Target, a DUF934 domain-containing protein: MEPPMKRIIKNGTVVDDGWQILTASDFKPGLLAGKARRIILPLQSYLKHADAISNSVASVGALLEPDDDPASLLPHLGRLPLIAVNFPSFVDGRGYSIGRLLRSRYAFTGELRAVGDILRDQLYFLGRCGFNAFALREDQDPDAALGAFADYAWQPDTSGPFKAESSRRDG

Starting antibody Fv (chains numbered sequentially; H: marks heavy-chain and L: light-chain residues, while target residues have no prefix): VH: EVQLVESGGGLVQPGGSLRLSCSASGFTFSDYFMHWVRQVPGKGLVWISFTYPDGSSAAYADSVRGRFIISRDNAKNTLYLEMNNLRGEDTAVYYCARLIPGVADWGQGTLVTVSS VL: DIQLTQSPDSLAVSLGERATINCKSSQSLVYSFSGKNGLNWYQQRPGQPPRLLIHWASTRNSGVPDRFSGSGFGTDFTLTITSLQAEDVAIYYCQQQYSKRLTFGQGTKLEIK

All structures and binding effects are computed rather than measured, and may be mistaken.

## Mutant 1

L:Gln97Leu replaces a CDR-L3 glutamine that grazes Ser89, Phe90 and Asp117. With it, the Fv likely ranks above the starting design as a binder, and the mutation is kept. Leucine lightly touches Ser89, Phe90 and Val91, while L:Tyr31 loses its hydrogen bond to Asp117. A medium-sized nonpolar residue probably suits the hydrophobic Phe90–Val91 patch better than an amide does.

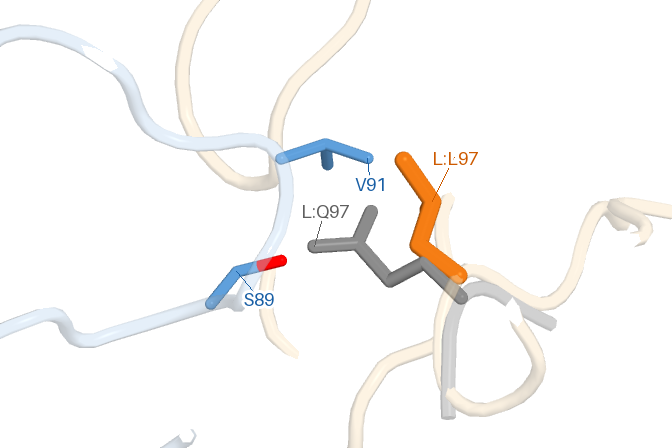
L:Gln97Leu, with the old side chain gray, the new one orange, and target Ser89 and Val91 blue. In every panel, a dashed line is a polar contact in that particular model; the text goes by what most predictions agree on, which may be fewer bonds.

## Mutant 2

H:Tyr32Arg + H:Leu99Asp alters a CDR-H1 tyrosine resting against Arg94 and a CDR-H3 leucine skimming Val91. In their presence, predicted binding appears diminished, and both are dropped. H:Arg32 still meets Arg94, bringing like charges together. H:Asp99 lies against Val91, which loses H:Ile100, and L:Trp56 gains contact with Ser89. Repulsion and a carboxylate beside a nonpolar surface could each contribute.

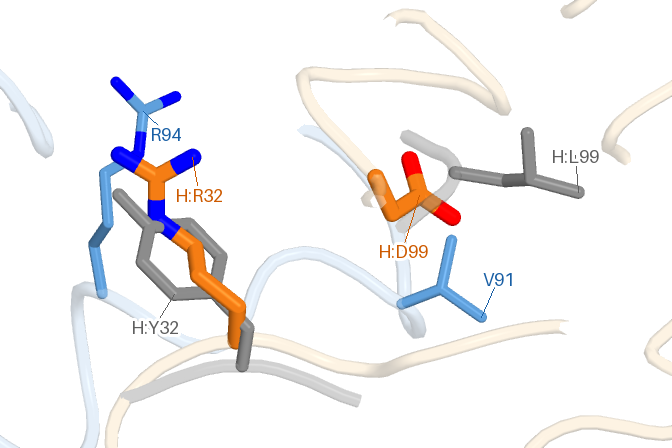
H:Tyr32Arg + H:Leu99Asp with target Val91 and Arg94.

## Mutant 3

L:Gly38Ser changes a CDR-L1 residue with no persistent target contact. Predicted affinity shows no real departure from the best design so far, and glycine stays. Serine also remains clear of the target. Nearby, L:Tyr31 hydrogen-bonds to Asp117 and meets Arg137, and L:Ser32 hydrogen-bonds to Glu138, while L:Phe33 leaves Asn86, apparently with little net effect.

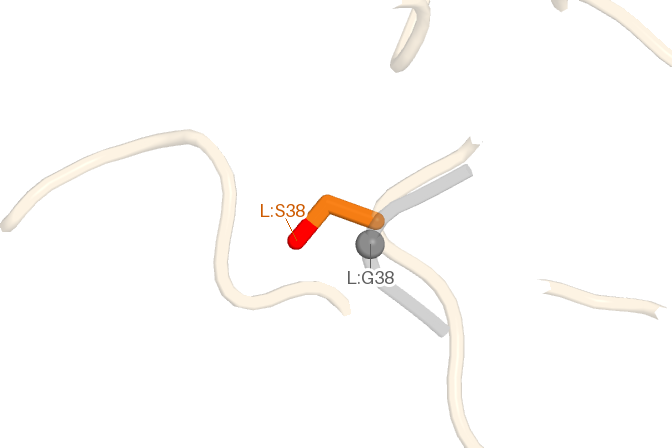
L:Gly38Ser, with no target residue near enough to show.

## Mutant 4

L:Trp56Leu + L:Leu97Trp removes a CDR-L2 ring from Pro88 and enlarges the leucine bordering Ser89, Phe90 and Val91. Built from the best design so far, this mutant is predicted to be the weaker binder and is discarded. L:Trp97 presses on Val91, but L:Leu56 makes no lasting contact. Lost ring–proline packing, crowding at L:97, or both may be responsible.

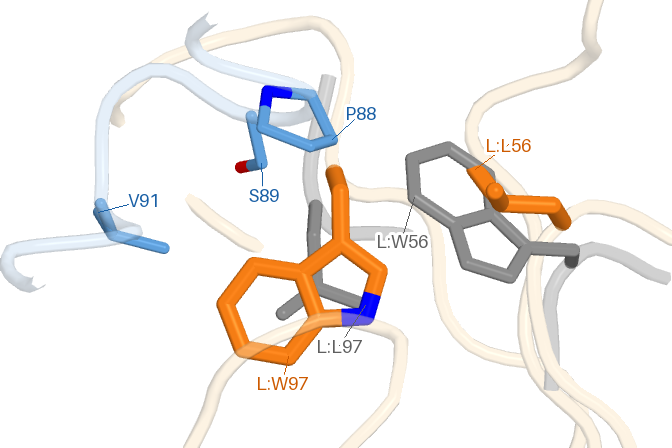
L:Trp56Leu + L:Leu97Trp with target Pro88, Ser89 and Val91.

## Mutant 5

Consider H:Asp31Tyr + H:Tyr52Phe. The aspartate hydrogen-bonds to Ser97 and, backbone to backbone, to Arg94; the CDR-H2 tyrosine bonds to the Asp121 backbone and contacts Phe125. The pair is not expected to change binding appreciably and is not kept. H:Tyr31 retains the backbone bond and leans on Ser97, while H:Phe52 still meets Phe125. Packing may offset the lost side-chain hydrogen bonds, or they may matter little.

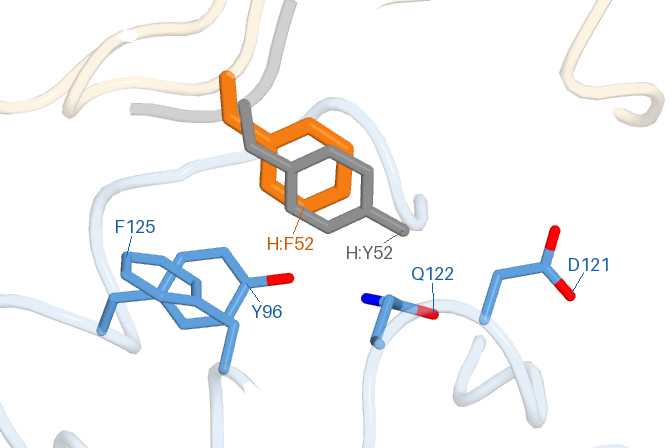
H:Tyr52Phe with target Tyr96, Asp121, Gln122 and Phe125.

## Mutant 6

H:Asp54Ser + L:Leu97His replaces a CDR-H2 aspartate that contacts Phe125 and salt-bridges Arg128, along with the leucine near Phe90 and Val91. The mutant likely ranks far below the best design so far and is rejected. It cannot be placed reliably on the target, so its contacts are unknown. Losing the charge pair and putting a polar ring beside the hydrophobic patch are both plausible costs.

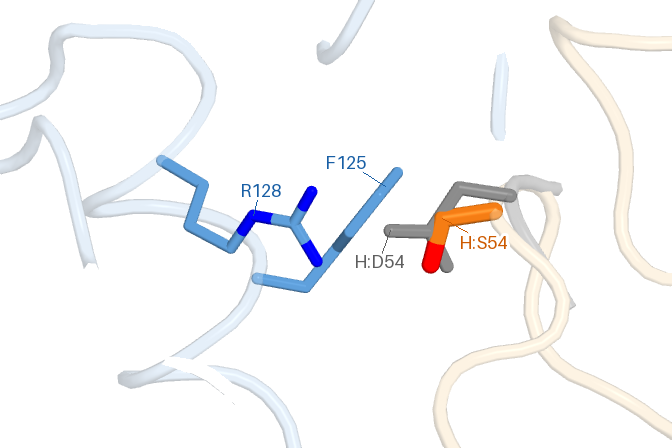
H:Asp54Ser, superposed on the earlier design's pose, with target Phe125 and Arg128.

## Mutant 7

H:Phe33Leu + H:Ser56Gly changes a CDR-H1 ring seated against Phe90, Val91, Gly93 and Tyr96, and a CDR-H2 serine grazing Phe125 and Arg128. With both present, computed binding appears greatly diminished, and neither is kept. No dependable binding geometry emerges. Leucine may fail to fill the ring's space, although added flexibility from glycine could also matter.

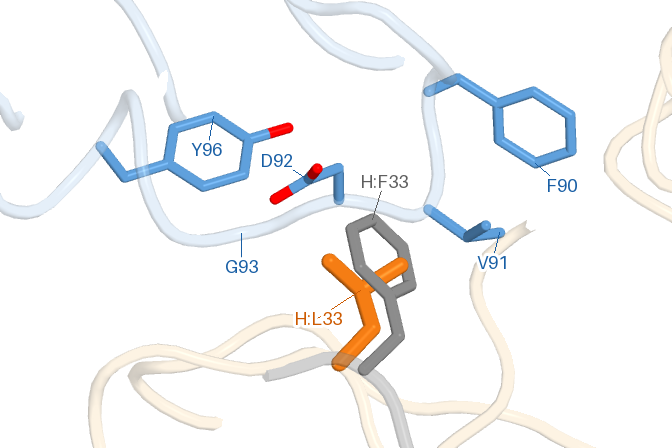
H:Phe33Leu with target Phe90, Val91, Asp92, Gly93 and Tyr96.

## Mutant 8

L:Ser32Ile + L:Phe33Leu alters CDR-L1, where serine contacts Glu138 and phenylalanine contacts Ile21, Asn86, Val115 and Gly116. Predicted affinity declines steeply from the best design so far, and the pair is dropped. L:Ile32 still meets Glu138 and L:Tyr31 regains its Asp117 hydrogen bond, but L:Leu33 only brushes Gly116. Reduced packing and a nonpolar group against a carboxylate may both be unfavorable.

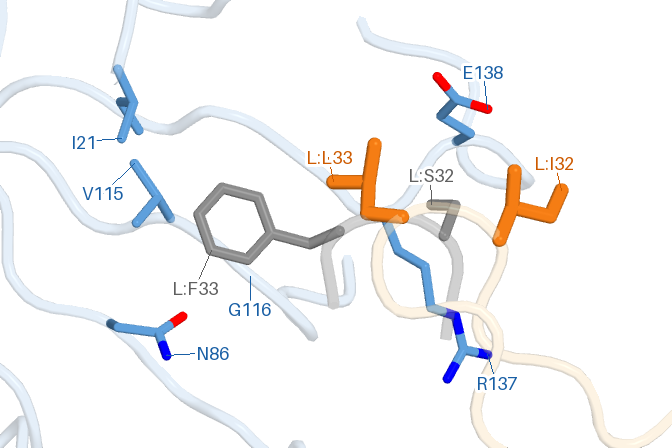
L:Ser32Ile + L:Phe33Leu with target Ile21, Asn86, Val115, Gly116 and Glu138.

## Mutant 9

L:Phe33Gln replaces only the ring that meets Ile21, Asn86, Val115 and Gly116. The mutant is modelled as neither stronger nor weaker than the best design so far and is not adopted. Glutamine hydrogen-bonds to the Gly116 backbone, and L:Ser32 to Glu138. These bonds, unavailable to leucine and isoleucine side chains, may compensate for the lost packing.

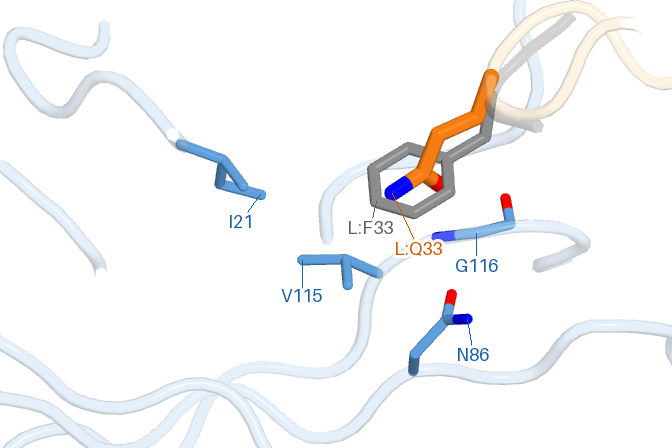
L:Phe33Gln with target Ile21, Asn86, Val115 and Gly116.

## Mutant 10

Take H:Pro101Gln + L:Tyr31Asp. The CDR-H3 proline rests on Ser89, and the CDR-L1 tyrosine on Ser89 and Asp117. The pair is predicted to hurt binding severely and is discarded. The complex is too uncertain for contacts to be assigned. L:Asp31 might repel Asp117, and removing proline might loosen CDR-H3.

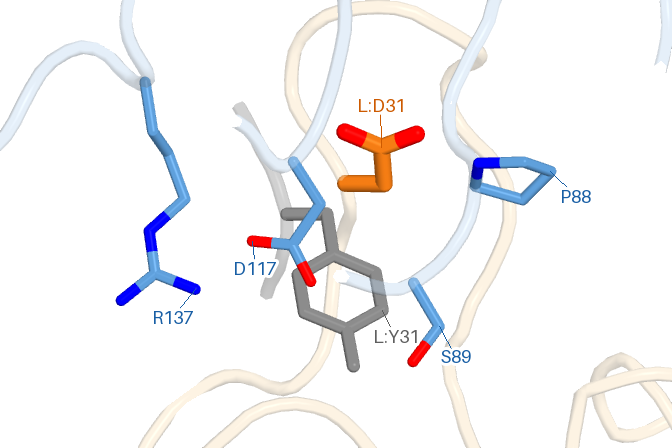
L:Tyr31Asp with target Pro88, Ser89, Asp117 and Arg137.

## Mutant 11

H:Phe50Val + H:Ser56Arg changes a CDR-H2 ring covering Phe90 and Val91 and the serine near Phe125 and Arg128. With these mutations, the Fv likely ranks far below the best design so far, which stands. H:Val50 loses touch with the target, and H:Arg56 approaches Arg128. The Fv shifts, separating H:Phe33 from Gly93 and H:Tyr52 from Phe125, while L:Tyr31 reaches Pro88. Both a packing gap and charge repulsion could contribute.

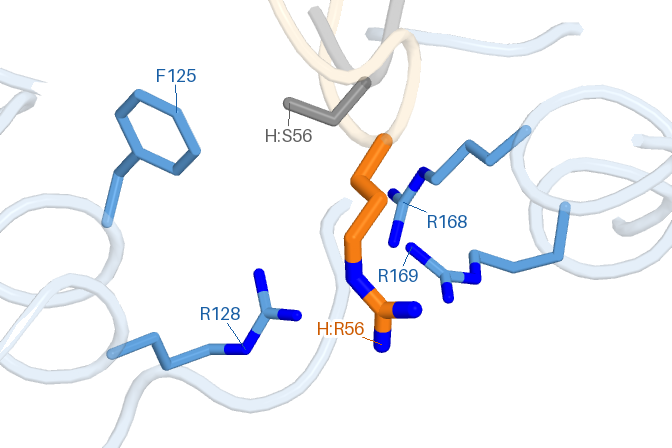
H:Ser56Arg with target Phe125, Arg128, Arg168 and Arg169.

## Mutant 12

H:Gly102Ser + H:Val103Ile enlarges two CDR-H3 residues that lack stable target contacts. In their presence, predicted binding appears enhanced, and both are carried forward. Each now grazes Arg94, and the Fv repositions. Such light contacts do not explain the gain; an altered loop shape is possible, and neither mutation can be credited alone.

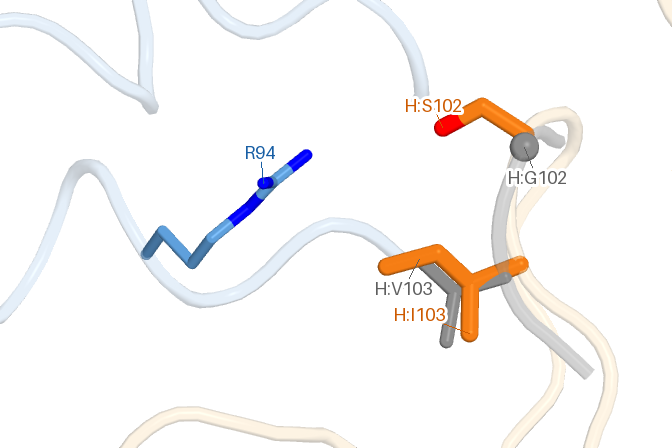
H:Gly102Ser + H:Val103Ile with target Arg94.

## Mutant 13

H:Tyr32Glu + H:Leu99Val replaces the ring on Arg94 and shortens the leucine at the edge of Val91. Computed affinity falls sharply from the best design so far, and neither is retained. In a shifted complex, H:Glu32 only skims Gly93 and Arg94, forming no salt bridge, while H:Val99 remains marginal to Val91. Opposite charge may be a poor substitute for ring packing, though valine could share the cost.

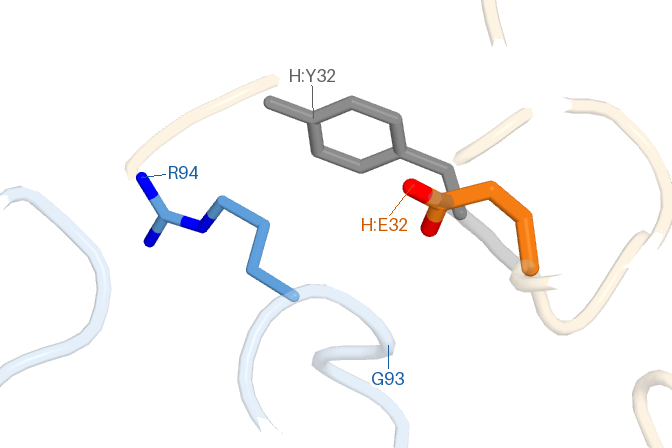
H:Tyr32Glu with target Gly93 and Arg94.

## Mutant 14

H:Tyr32Phe removes the hydroxyl from the ring against Arg94. Built from the best design so far, this mutant is expected to bind about as strongly, and tyrosine stays. Phenylalanine preserves the Arg94 contact, suggesting that the ring matters more than the hydroxyl.

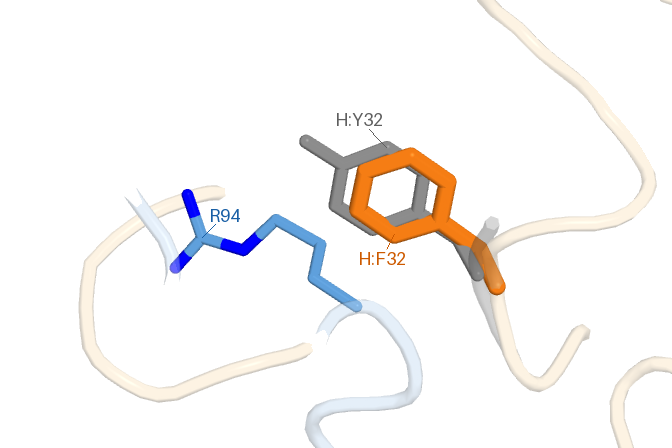
H:Tyr32Phe with target Arg94.

## Mutant 15

Consider H:Ser57Gly + L:Gly38Ser. The CDR-H2 serine lightly touches Asp157, and the CDR-L1 glycine has no regular target partner. The pair is predicted to help binding and is kept. The Fv shifts, with H:Gly57 grazing Phe125 and Ser166 and L:Ser38 still out of contact. H:Tyr52 gains Gln122, H:Asp54 salt-bridges Arg100 and L:Tyr31 hydrogen-bonds to Asp117, while L:Phe33 leaves Ile21 and Val115. Since L:Gly38Ser alone was neutral in an earlier background, glycine may be letting CDR-H2 settle differently, although a joint effect remains possible.

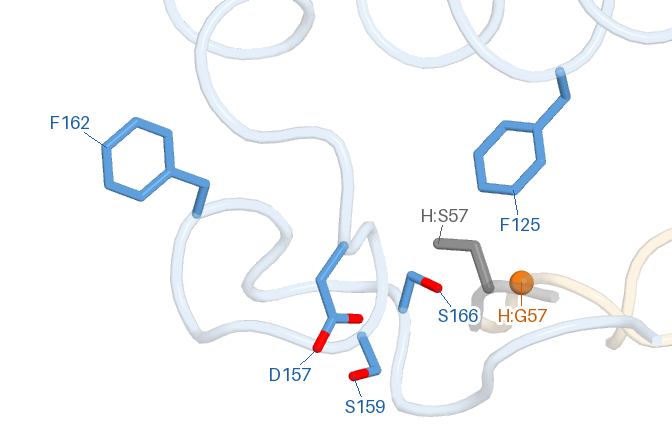
H:Ser57Gly with target Phe125, Asp157, Ser159, Phe162 and Ser166.

## Mutant 16

H:Tyr52Lys replaces a ring now lying against Tyr96, Gln122 and Phe125. With it, the Fv likely ranks far below the best design so far, and tyrosine is retained. Lysine hydrogen-bonds to the Asp121 backbone but loses the ring's packing. As the Fv moves, H:Phe33 trades Asp92, Gly93 and Tyr96 for Phe90, H:Asp31 gains a backbone bond to Gly93, and H:Asp54 meets Phe125. Given the earlier tolerance of phenylalanine in a double mutant, this site probably favors an aromatic ring over a hydrogen bond.

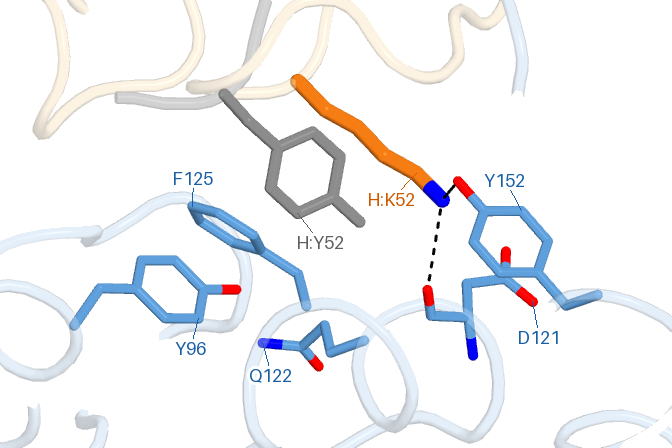
H:Tyr52Lys with target Tyr96, Asp121, Gln122, Phe125 and Tyr152.

## Resulting design and target preferences

The overall best design carries H:Ser57Gly + H:Gly102Ser + H:Val103Ile + L:Gly38Ser + L:Gln97Leu. It is predicted to bind far better than the start, with a confidently modelled interface.

Final sequence: VH: EVQLVESGGGLVQPGGSLRLSCSASGFTFSDYFMHWVRQVPGKGLVWISFTYPDGSGAAYADSVRGRFIISRDNAKNTLYLEMNNLRGEDTAVYYCARLIPSIADWGQGTLVTVSS VL: DIQLTQSPDSLAVSLGERATINCKSSQSLVYSFSGKNSLNWYQQRPGQPPRLLIHWASTRNSGVPDRFSGSGFGTDFTLTITSLQAEDVAIYYCQQLYSKRLTFGQGTKLEIK

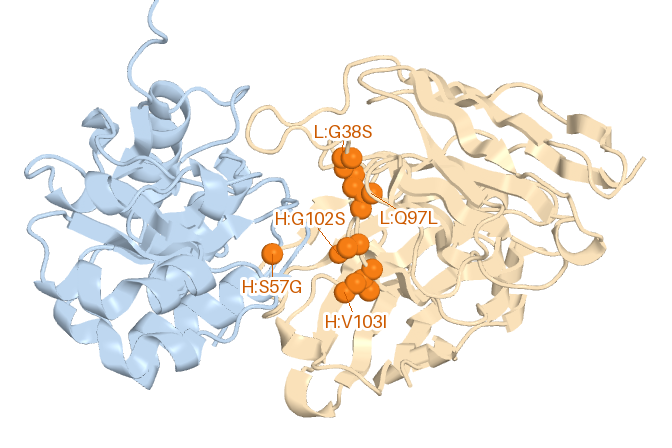
The final complex, with the target pale blue, the binder pale orange and side chains that differ from the start as orange spheres.

The predictions favor aromatic and nonpolar cover for the target's Pro88–Tyr96 stretch: H:Phe33, H:Phe50 and H:Ile100 around Val91, H:Pro101 on Ser89, L:Trp56 on Pro88, and tyrosine or phenylalanine at H:32 against Arg94. A ring at H:52 extends this surface to Phe125. Polar contacts surround it, with H:Asp54 at Arg100, H:Arg65 at Glu165, L:Lys100 at Asp121, L:Tyr31 at Asp117 and L:Ser32 at Glu138. L:33 accepts phenylalanine or glutamine.

The predicted gains arise at positions with little direct contact: leucine at L:97, slightly larger residues at H:102 and H:103, and glycine at H:57 together with serine at L:38. Although much of the evidence comes from paired mutations, the predictions favor tuning these margins while keeping the central rings. They disfavor replacing those rings with smaller or charged residues, putting polar groups beside Val91, and placing like charges near Arg94, Arg128 or Asp117.